The target is an ACT domain-containing protein from Rhodospirillaceae.

Target sequence: MVLLEASTRRGFHEAVHDIAEAINAAGGWVVTHQFFSNRLASIAFELPARELAAFAAALGDLGVTLHQPVPDRGTEATEIAVQLSITFVQDGPDIRRDVPAFG

Starting nanobody, numbered sequentially along its chain: EVQLVESGGGTVQPGGSLRLSCEVSGTGFTILRMGWDRQAPGKQRELVATIHINGKIDYADSVKGRFAISRDKDKNTVYLEMNNLKPEDTAVYYCDVRVLYPGALDGERSWGQGTQVTVSS

Predicted starting complex, target first:
């Protein structure tokens, strides 16, 4: 299992949605997620090991910064389990989007 | 609801062939991937073959060149053609499907009940 930590200045709901779409596009799938607060989320997912580096680059394009280099998992089609922890940094420009993200 | 109907297992001699099928029924979801796992006695379950939503296909190294996975998109059916079967291919084979319901972040995993494949002389 691969443990990744990331942060983003993007809005909580939009960033999580875009991350999930990027996982699916990489041939992966989200197993489960948990919202600990409006500042911290976790996404557990699986994807082919060979796709991990491209997925990491896609996160950067989405404005999601990984805090560590991704491990070299080789070129095999072996699926790996990943736990991604995301911190939502709210000390940048105030983004007042849809208030009912929590209902 | 996702419902899986597996068929095609059995007993064959080494070098023989079998075709497994798994029909995925239900409505209101997108299939993210379809595939087959297997579990041999005393071993861990392993991925055999998978077709992803984008059409990309992956095989375990142990079956490349002998097994072929395919999909009938009109029927949501996945097939595993197994050729040149060896005693080490003996296992219970499980249909393994991942779906996504509209509005969900999490995919849902479904396994079939399994079908026995036995390769014996």
């Amino acid at each position: 299992m691969v443990l990744l930590e990331a942060s983003t200045r993007r809005g909580f709901h939009e960033a999580v949605h875009d991350i999930a779409e990027a996982i699916n596009a990489a041939g992966g799938w989200v197993v489960t997620h948990q919202f600990f607060s409006n500042r911290l989320a976790s996404i557990a997912f699986e994807l082919p090991a060979r796709e991990l580096a491209a997925f990491a680059a896609a996160l950067g394009d989405l404005g999601v910064t990984l805090h560590q280099p991704v491990p070299d998992r080789g070129t095999e089609a072996t699926e790996i389990a990943v736990q991604l922890s995301i911190t939502f940094v709210q000390d940048g420009p105030d983004i007042r989007r849809d208030v009912p993200a929590f209902g | 609801e996702v419902q899986l109907v597996e068929s095609g297992g059995g007993t064959v001699q080494p070098g023989g062939s079998l075709r497994l099928s798994c029909e995925v029924s239900g409505t209101g979801f997108t299939i993210l991937r379809m595939g087959w796992d297997r579990q041999a006695p005393g071993k861990q379950r392993e991925l055999v073959a998978t077709i992803h939503i984008n059409g990309k296909i992956d095989y375990a190294d142990s079956v490349k060149g002998r097994f072929a996975i395919s999909r009938d998109k009109d029927k949501n059916t996945v097939y595993l053609e197994m050729n040149n079967l060896k005693p080490e291919d003996t296992a219970v084979y499980y249909c393994d499907v991942r779906v996504l319901y509209p509005g969900a972040l999490d995919g849902e995993r479904s396994w079939g009940q399994g079908t026995q494949v036995t390769v014996s002389s």

All structures and binding outcomes here are predictions from modeled complexes, not measurements.

Round one makes Leu32Met and Arg109Gly. The binder's Leu32, in CDR1, rests against target Asn24, and its Arg109, in CDR3, lies on target Trp29. Set against the starting design, the variant is predicted to bind far worse. It has no reliable placement on the target, so its contacts cannot be read. Stripping a side chain away from Trp29 may contribute. The starting sequence remains the working design.

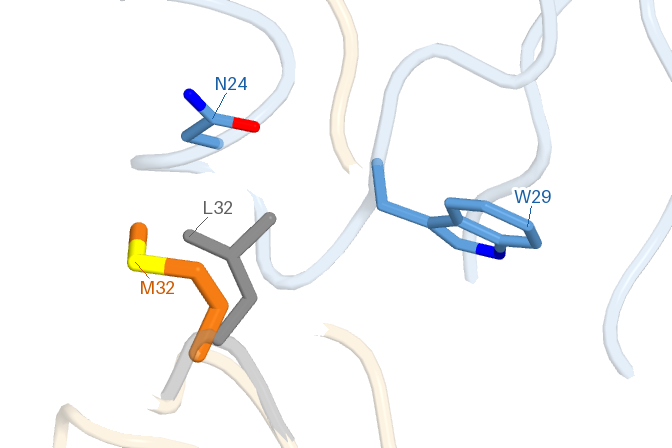
Leu32Met overlaid on the earlier pose, with the old side chain gray, the new one orange, and target Asn24 and Trp29 blue. The close-ups each come from a single predicted structure, whose polar contacts are dashed; the discussion ignores those that don't recur across predictions.

Round two tries Leu105Phe and Asp106Gly in CDR3. Leu105 touches target Val16, Ala20 and His33, while Asp106 meets target Val31 and Thr32 and hydrogen-bonds to His33. Put simply, the pair is expected to make the binder stick far less tightly. No dependable complex emerges. Phenylalanine may crowd a patch that fits leucine, or glycine may loosen the loop while giving up the hydrogen bond.

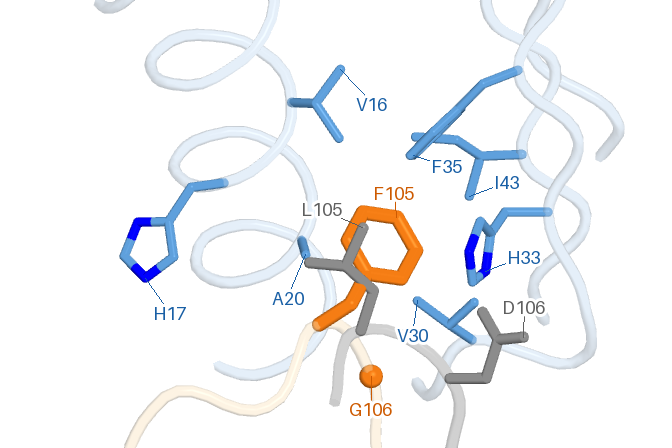
Leu105Phe and Asp106Gly with target residues including Val16, Ala20, His33 and Phe35.

Round three combines Asp58Glu with Arg109Ile. Asp58, in CDR2, forms a salt bridge with target Arg50 and touches Ala77; Arg109 contacts target Trp29. Where these substitutions are made, predicted affinity drops steeply. The binding geometry becomes uncertain. Glutamate preserves the charge, which points to its extra length or the loss of Arg109 as possible causes.

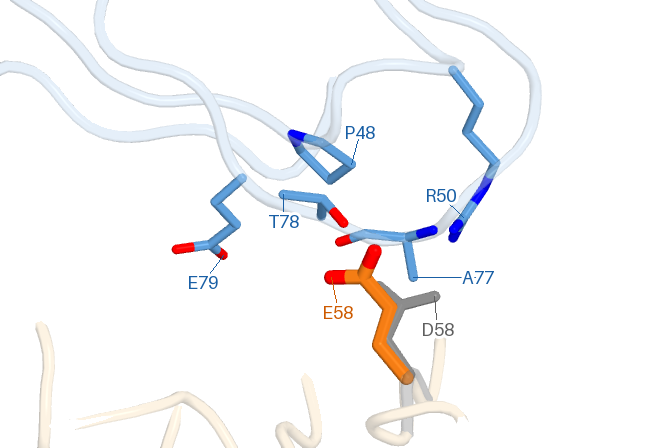
Asp58Glu overlaid on the earlier pose, near target Arg50, Ala77 and Glu79.

Round four brings Tyr59Ile and Gly107Lys. Tyr59, in CDR2, has no steady target contact, whereas Gly107, in CDR3, makes a backbone-to-backbone hydrogen bond with target Val30. The predicted verdict: probably a much worse binder. The model cannot place it with confidence. Backbone pairing draws the loop close to the target's strand, possibly leaving too little room for lysine.

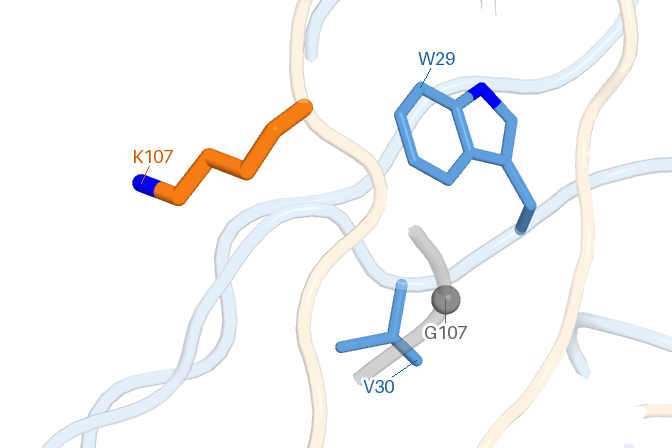
Gly107Lys overlaid on the earlier pose, beside target Trp29 and Val30.

Round five makes His52Thr and Asp106Asn. His52, in CDR2, sits against target Gly27 and hydrogen-bonds to its backbone; Asp106 bonds to target His33. Compared with the working design, the variant's computed binding is far inferior. Its position is unresolved. Threonine may be too short to reach Gly27, and asparagine, though shaped like aspartate, lacks its charge.

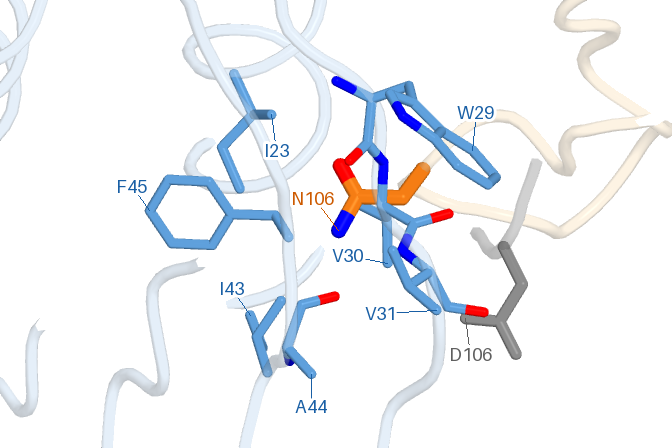
Asp106Asn overlaid on the earlier pose, with target residues including Trp29, Val30 and Val31.

Round six pairs Lys56Ile with Asp106Ser. Lys56, in CDR2, forms a salt bridge with target Glu51 but lies near the like-charged Arg50. Asp106 runs along target Val31 to His33. In short, the binder is predicted to hold less tightly. Ile56 touches Glu51 without a salt bridge, and the backbone of binder Ile57 gains a hydrogen bond to Arg50. Ser106 shifts its packing to target Val30 yet still bonds to His33, so keeping that bond is apparently not enough when both charges go.

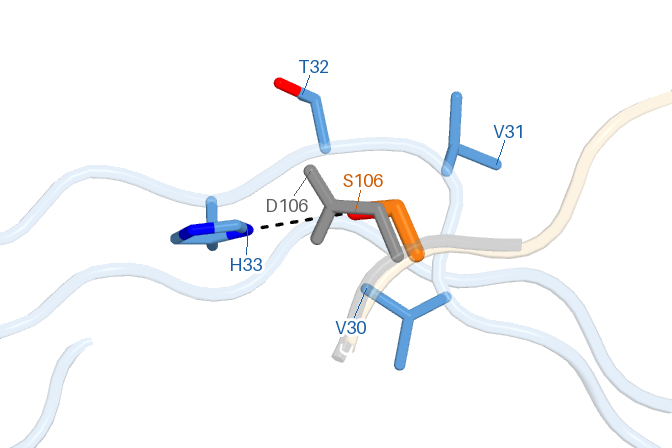
Asp106Ser with target Val30, Val31, Thr32 and His33.

Round seven tests Asn54Val and Asp106Ile. Asn54, in CDR2, only grazes target Ala25, while Asp106 has its hydrogen bond to target His33. With these changes, modeled affinity falls sharply. No trustworthy arrangement is found. Isoleucine's side chain cannot hydrogen-bond, and its branching may fit poorly against the strand.

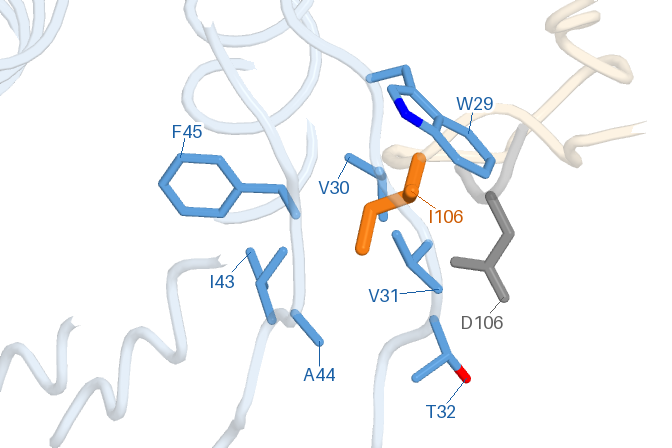
Asp106Ile overlaid on the earlier pose, with target residues including Val30, Val31 and Thr32.

Round eight makes Asp58Tyr and Asp106Ala, replacing the aspartates that engage target Arg50 and His33, respectively. The prediction reads: probably a weaker binder. Tyr58 leans on target Thr78 and Ala106 on target Val30. Binder Arg33 gains contact with target Trp29, binder His52 bonds to target Glu79, and binder Lys56 no longer sits close to Arg50. These gains seemingly fail to repay the lost salt bridge and hydrogen bond.

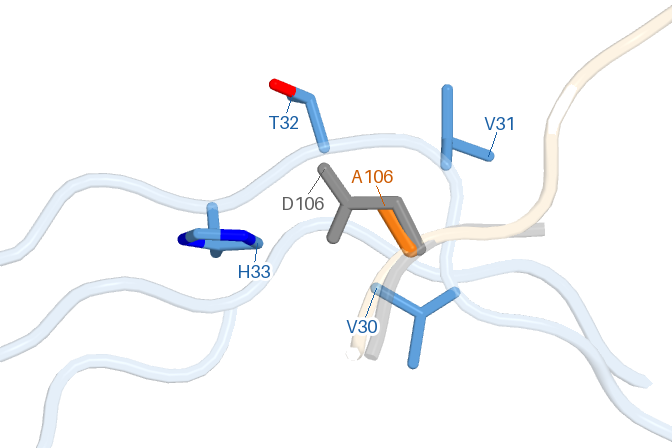
Asp106Ala with target Val30, Val31, Thr32 and His33.

Round nine introduces His52Tyr and Arg109Glu, at positions touching target Gly27 and Trp29, respectively. Against the working design, predicted binding is much poorer. The variant finds no convincing seat. Tyrosine may be too large beside Gly27, and glutamate cannot offer the attraction that a positive side chain has for an aromatic ring.

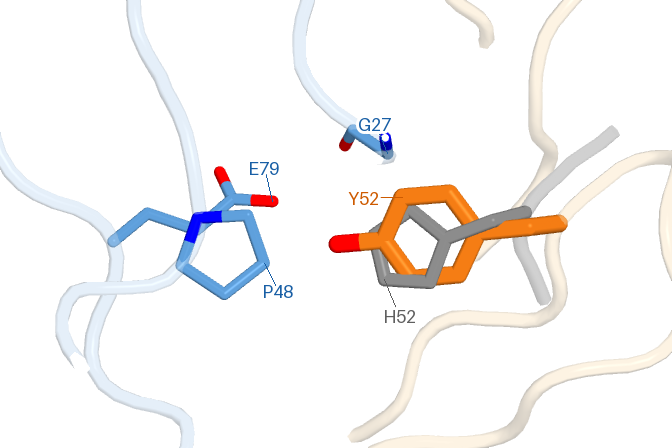
His52Tyr overlaid on the earlier pose, near target Gly27, Pro48 and Glu79.

Round ten tries Asp58Arg and Leu100Ile. Asp58 pairs with target Arg50, and Leu100, in CDR3, just brushes target Asn24. Simply put, the modeled grip weakens. Arg58 forms a salt bridge with target Glu79 and bonds to the backbone of Ala77. Ile100 still hardly reaches Asn24, and binder Leu105 picks up target Phe35. The new contacts do not explain the decline, though leaving Arg50 without its partner might.

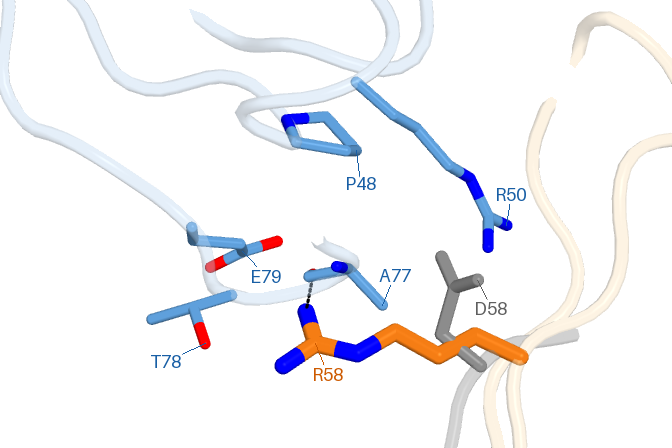
Asp58Arg with target residues including Arg50, Ala77 and Glu79.

Round eleven makes His52Val and Arg109Trp, again replacing the hydrogen bond to target Gly27 and the arginine on target Trp29. Where both are made, expected affinity plunges. The complex is too uncertain to interpret. Every replacement of His52 or Arg109 so far has fared badly, but always alongside another substitution, so their separate costs are unknown.

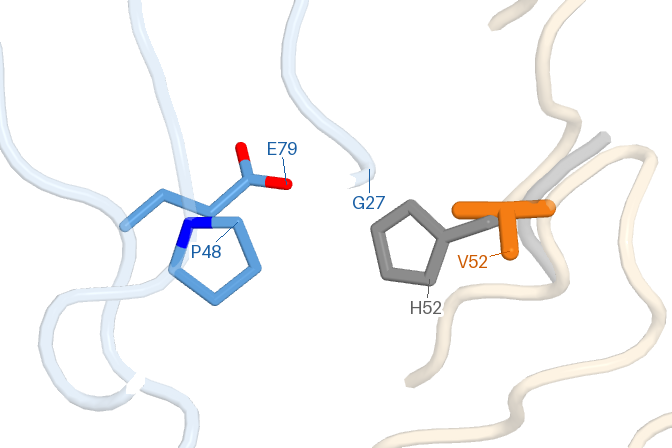
His52Val overlaid on the earlier pose, near target Gly27, Pro48 and Glu79.

Round twelve combines Tyr59Phe and Gly107Ala. Tyr59 has no lasting contact with the target, and Gly107 pairs with the backbone of target Val30. The predicted verdict: probably a better binder, and the new working design. Ala107 keeps the backbone bond and adds contact with target Trp29, against which binder Leu32, Arg33 and His52 now also settle. A methyl group plausibly fills space too tight for lysine and steadies the loop. Phe59 makes no steady contact, though it could help indirectly.

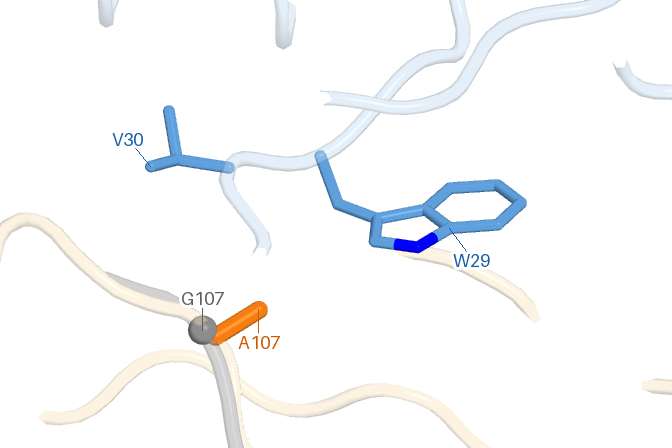
Gly107Ala beside target Trp29 and Val30.

Round thirteen adds Asp58Tyr and Leu100Arg. Asp58 engages target Arg50 and Ala77, while Leu100 skims target Asn24. Set against the working design, the variant's computed binding is superior, and both substitutions carry forward. Tyr58 spreads over target Pro48, Arg50 and Ala77 and hydrogen-bonds to Glu51. Arg100 reaches the target helix, forming a salt bridge with Glu21 and a hydrogen bond with Asn24. Binder Leu47 gains contact with target Glu79, while binder Lys56 stops packing against Arg50.

Arginine seems well suited to this polar helix face, but the credit cannot be divided. Note that Asp58Tyr also appears in round eight, with different contacts and the opposite outcome: one losing pair does not rule out either member.

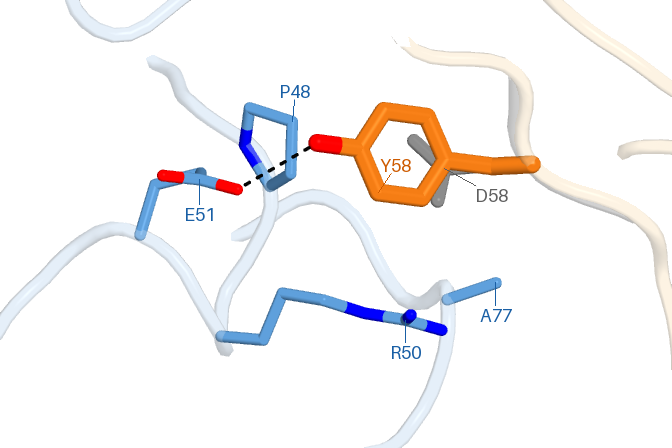
Asp58Tyr with target Pro48, Arg50, Glu51 and Ala77.

Round fourteen makes Leu32Arg and Arg33Ala in CDR1. Both old residues touch target Trp29; Leu32 also meets target Asn24, and Arg33 forms a salt bridge with target Glu79. In plain terms, the binder is predicted to stick far more weakly. No clear binding mode remains. Alanine cannot keep the salt bridge, and Arg32 may bring positive charge too near the binder's own Arg100.

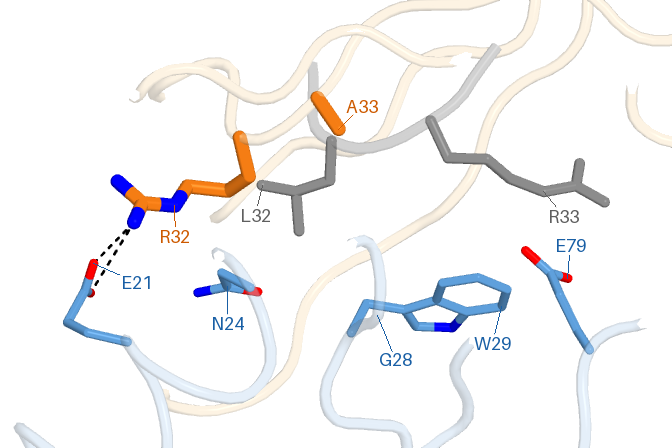
Leu32Arg and Arg33Ala with target residues including Asn24, Trp29 and Glu79.

Round fifteen tests Tyr58Ser and Arg98Val. Tyr58 contacts target Pro48, Arg50, Glu51 and Ala77, and Arg98, in CDR3, lies against target Trp29. With this pair, predicted affinity climbs, and the variant becomes the working design. Ser58 hydrogen-bonds to Arg50, as does the backbone of binder Ile57, and Val98 keeps the Trp29 contact. Binder His52 trades its bond to target Gly27 for one to Glu79, which now packs against binder Arg33 and loses binder Leu47. The small serine may let CDR2 reseat, while valine may cover Trp29 without burying a charge.

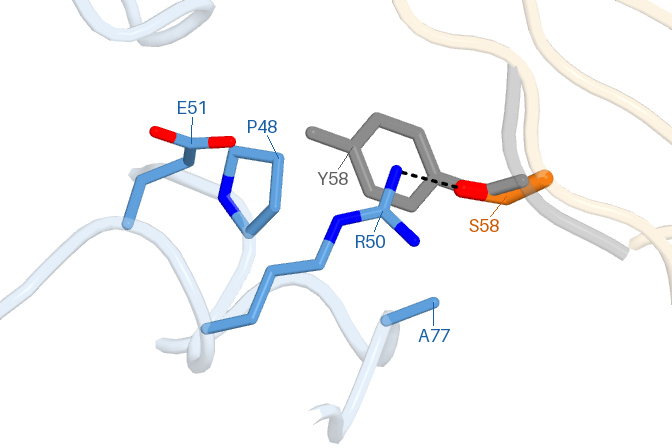
Tyr58Ser with target Pro48, Arg50, Glu51 and Ala77.

Round sixteen brings Lys56Arg and Asp106Leu. Lys56 pairs with target Glu51, and Asp106 touches target Val31 and Thr32 and bonds to His33. The prediction reads: probably a far poorer binder. Arg56 retains the salt bridge but presses against the positive target Arg50. Leu106 touches Thr32 and His33 with no hydrogen bond. Repulsion, the lost polar contact or both could be responsible.

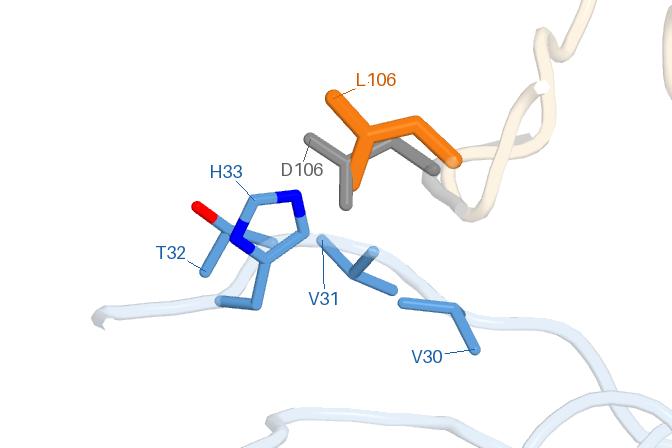
Asp106Leu with target Val30, Val31, Thr32 and His33.

Round seventeen makes Arg33Trp and Arg100Trp. Arg33 lies on target Trp29 and pairs with Glu79; Arg100 engages target Glu21 and Asn24. Beside the working design, the variant's modeled binding is far inferior, so it is not kept. It cannot be reliably positioned. Bulky neutral rings can form neither salt bridge, a likely source of the loss.

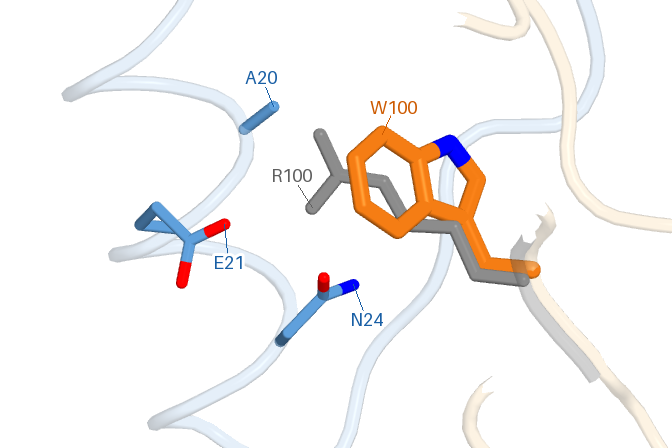
Arg100Trp overlaid on the earlier pose, near target Ala20, Glu21 and Asn24.

The best design overall comes from round fifteen and differs from the start by Asp58Ser, Tyr59Phe, Arg98Val, Leu100Arg and Gly107Ala. It is predicted to bind far better than the starting nanobody, with a confidently modeled interface.

Final sequence: EVQLVESGGGTVQPGGSLRLSCEVSGTGFTILRMGWDRQAPGKQRELVATIHINGKISFADSVKGRFAISRDKDKNTVYLEMNNLKPEDTAVYYCDVVVRYPGALDAERSWGQGTQVTVSS

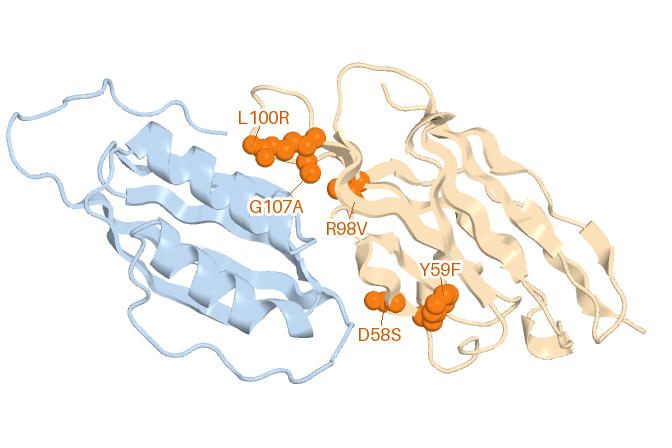
The whole final complex, with the target pale blue, the binder pale orange and the side chains that differ from the start as orange spheres.

The predictions favor a binder that surrounds target Trp29 and matches the charges on either side. Binder Leu32, Arg33, Val98 and Ala107 cover that tryptophan, with a small residue at 107 preserving the backbone bond to target Val30. Arginines at binder positions 33 and 100 pair with target Glu79 and Glu21, respectively. Binder Leu105 supplies an aliphatic side chain for target Val16, His33 and Phe35, and Asp106 supplies a short acidic partner for His33. In CDR2, polar side chains are favored: His52 for target Glu79, Lys56 for target Glu51 and a small Ser58 for target Arg50.

Because the substitutions all come in pairs, the cautions about single positions are inferences. The most consistent is to keep binder Asp106, since every variant replacing it is predicted to bind worse. The models also disfavor replacing binder His52 or Arg109, putting bulkier residues at 105 or 107, placing arginine at 56 or 58 near target Arg50, and removing the arginines that meet the target's glutamates.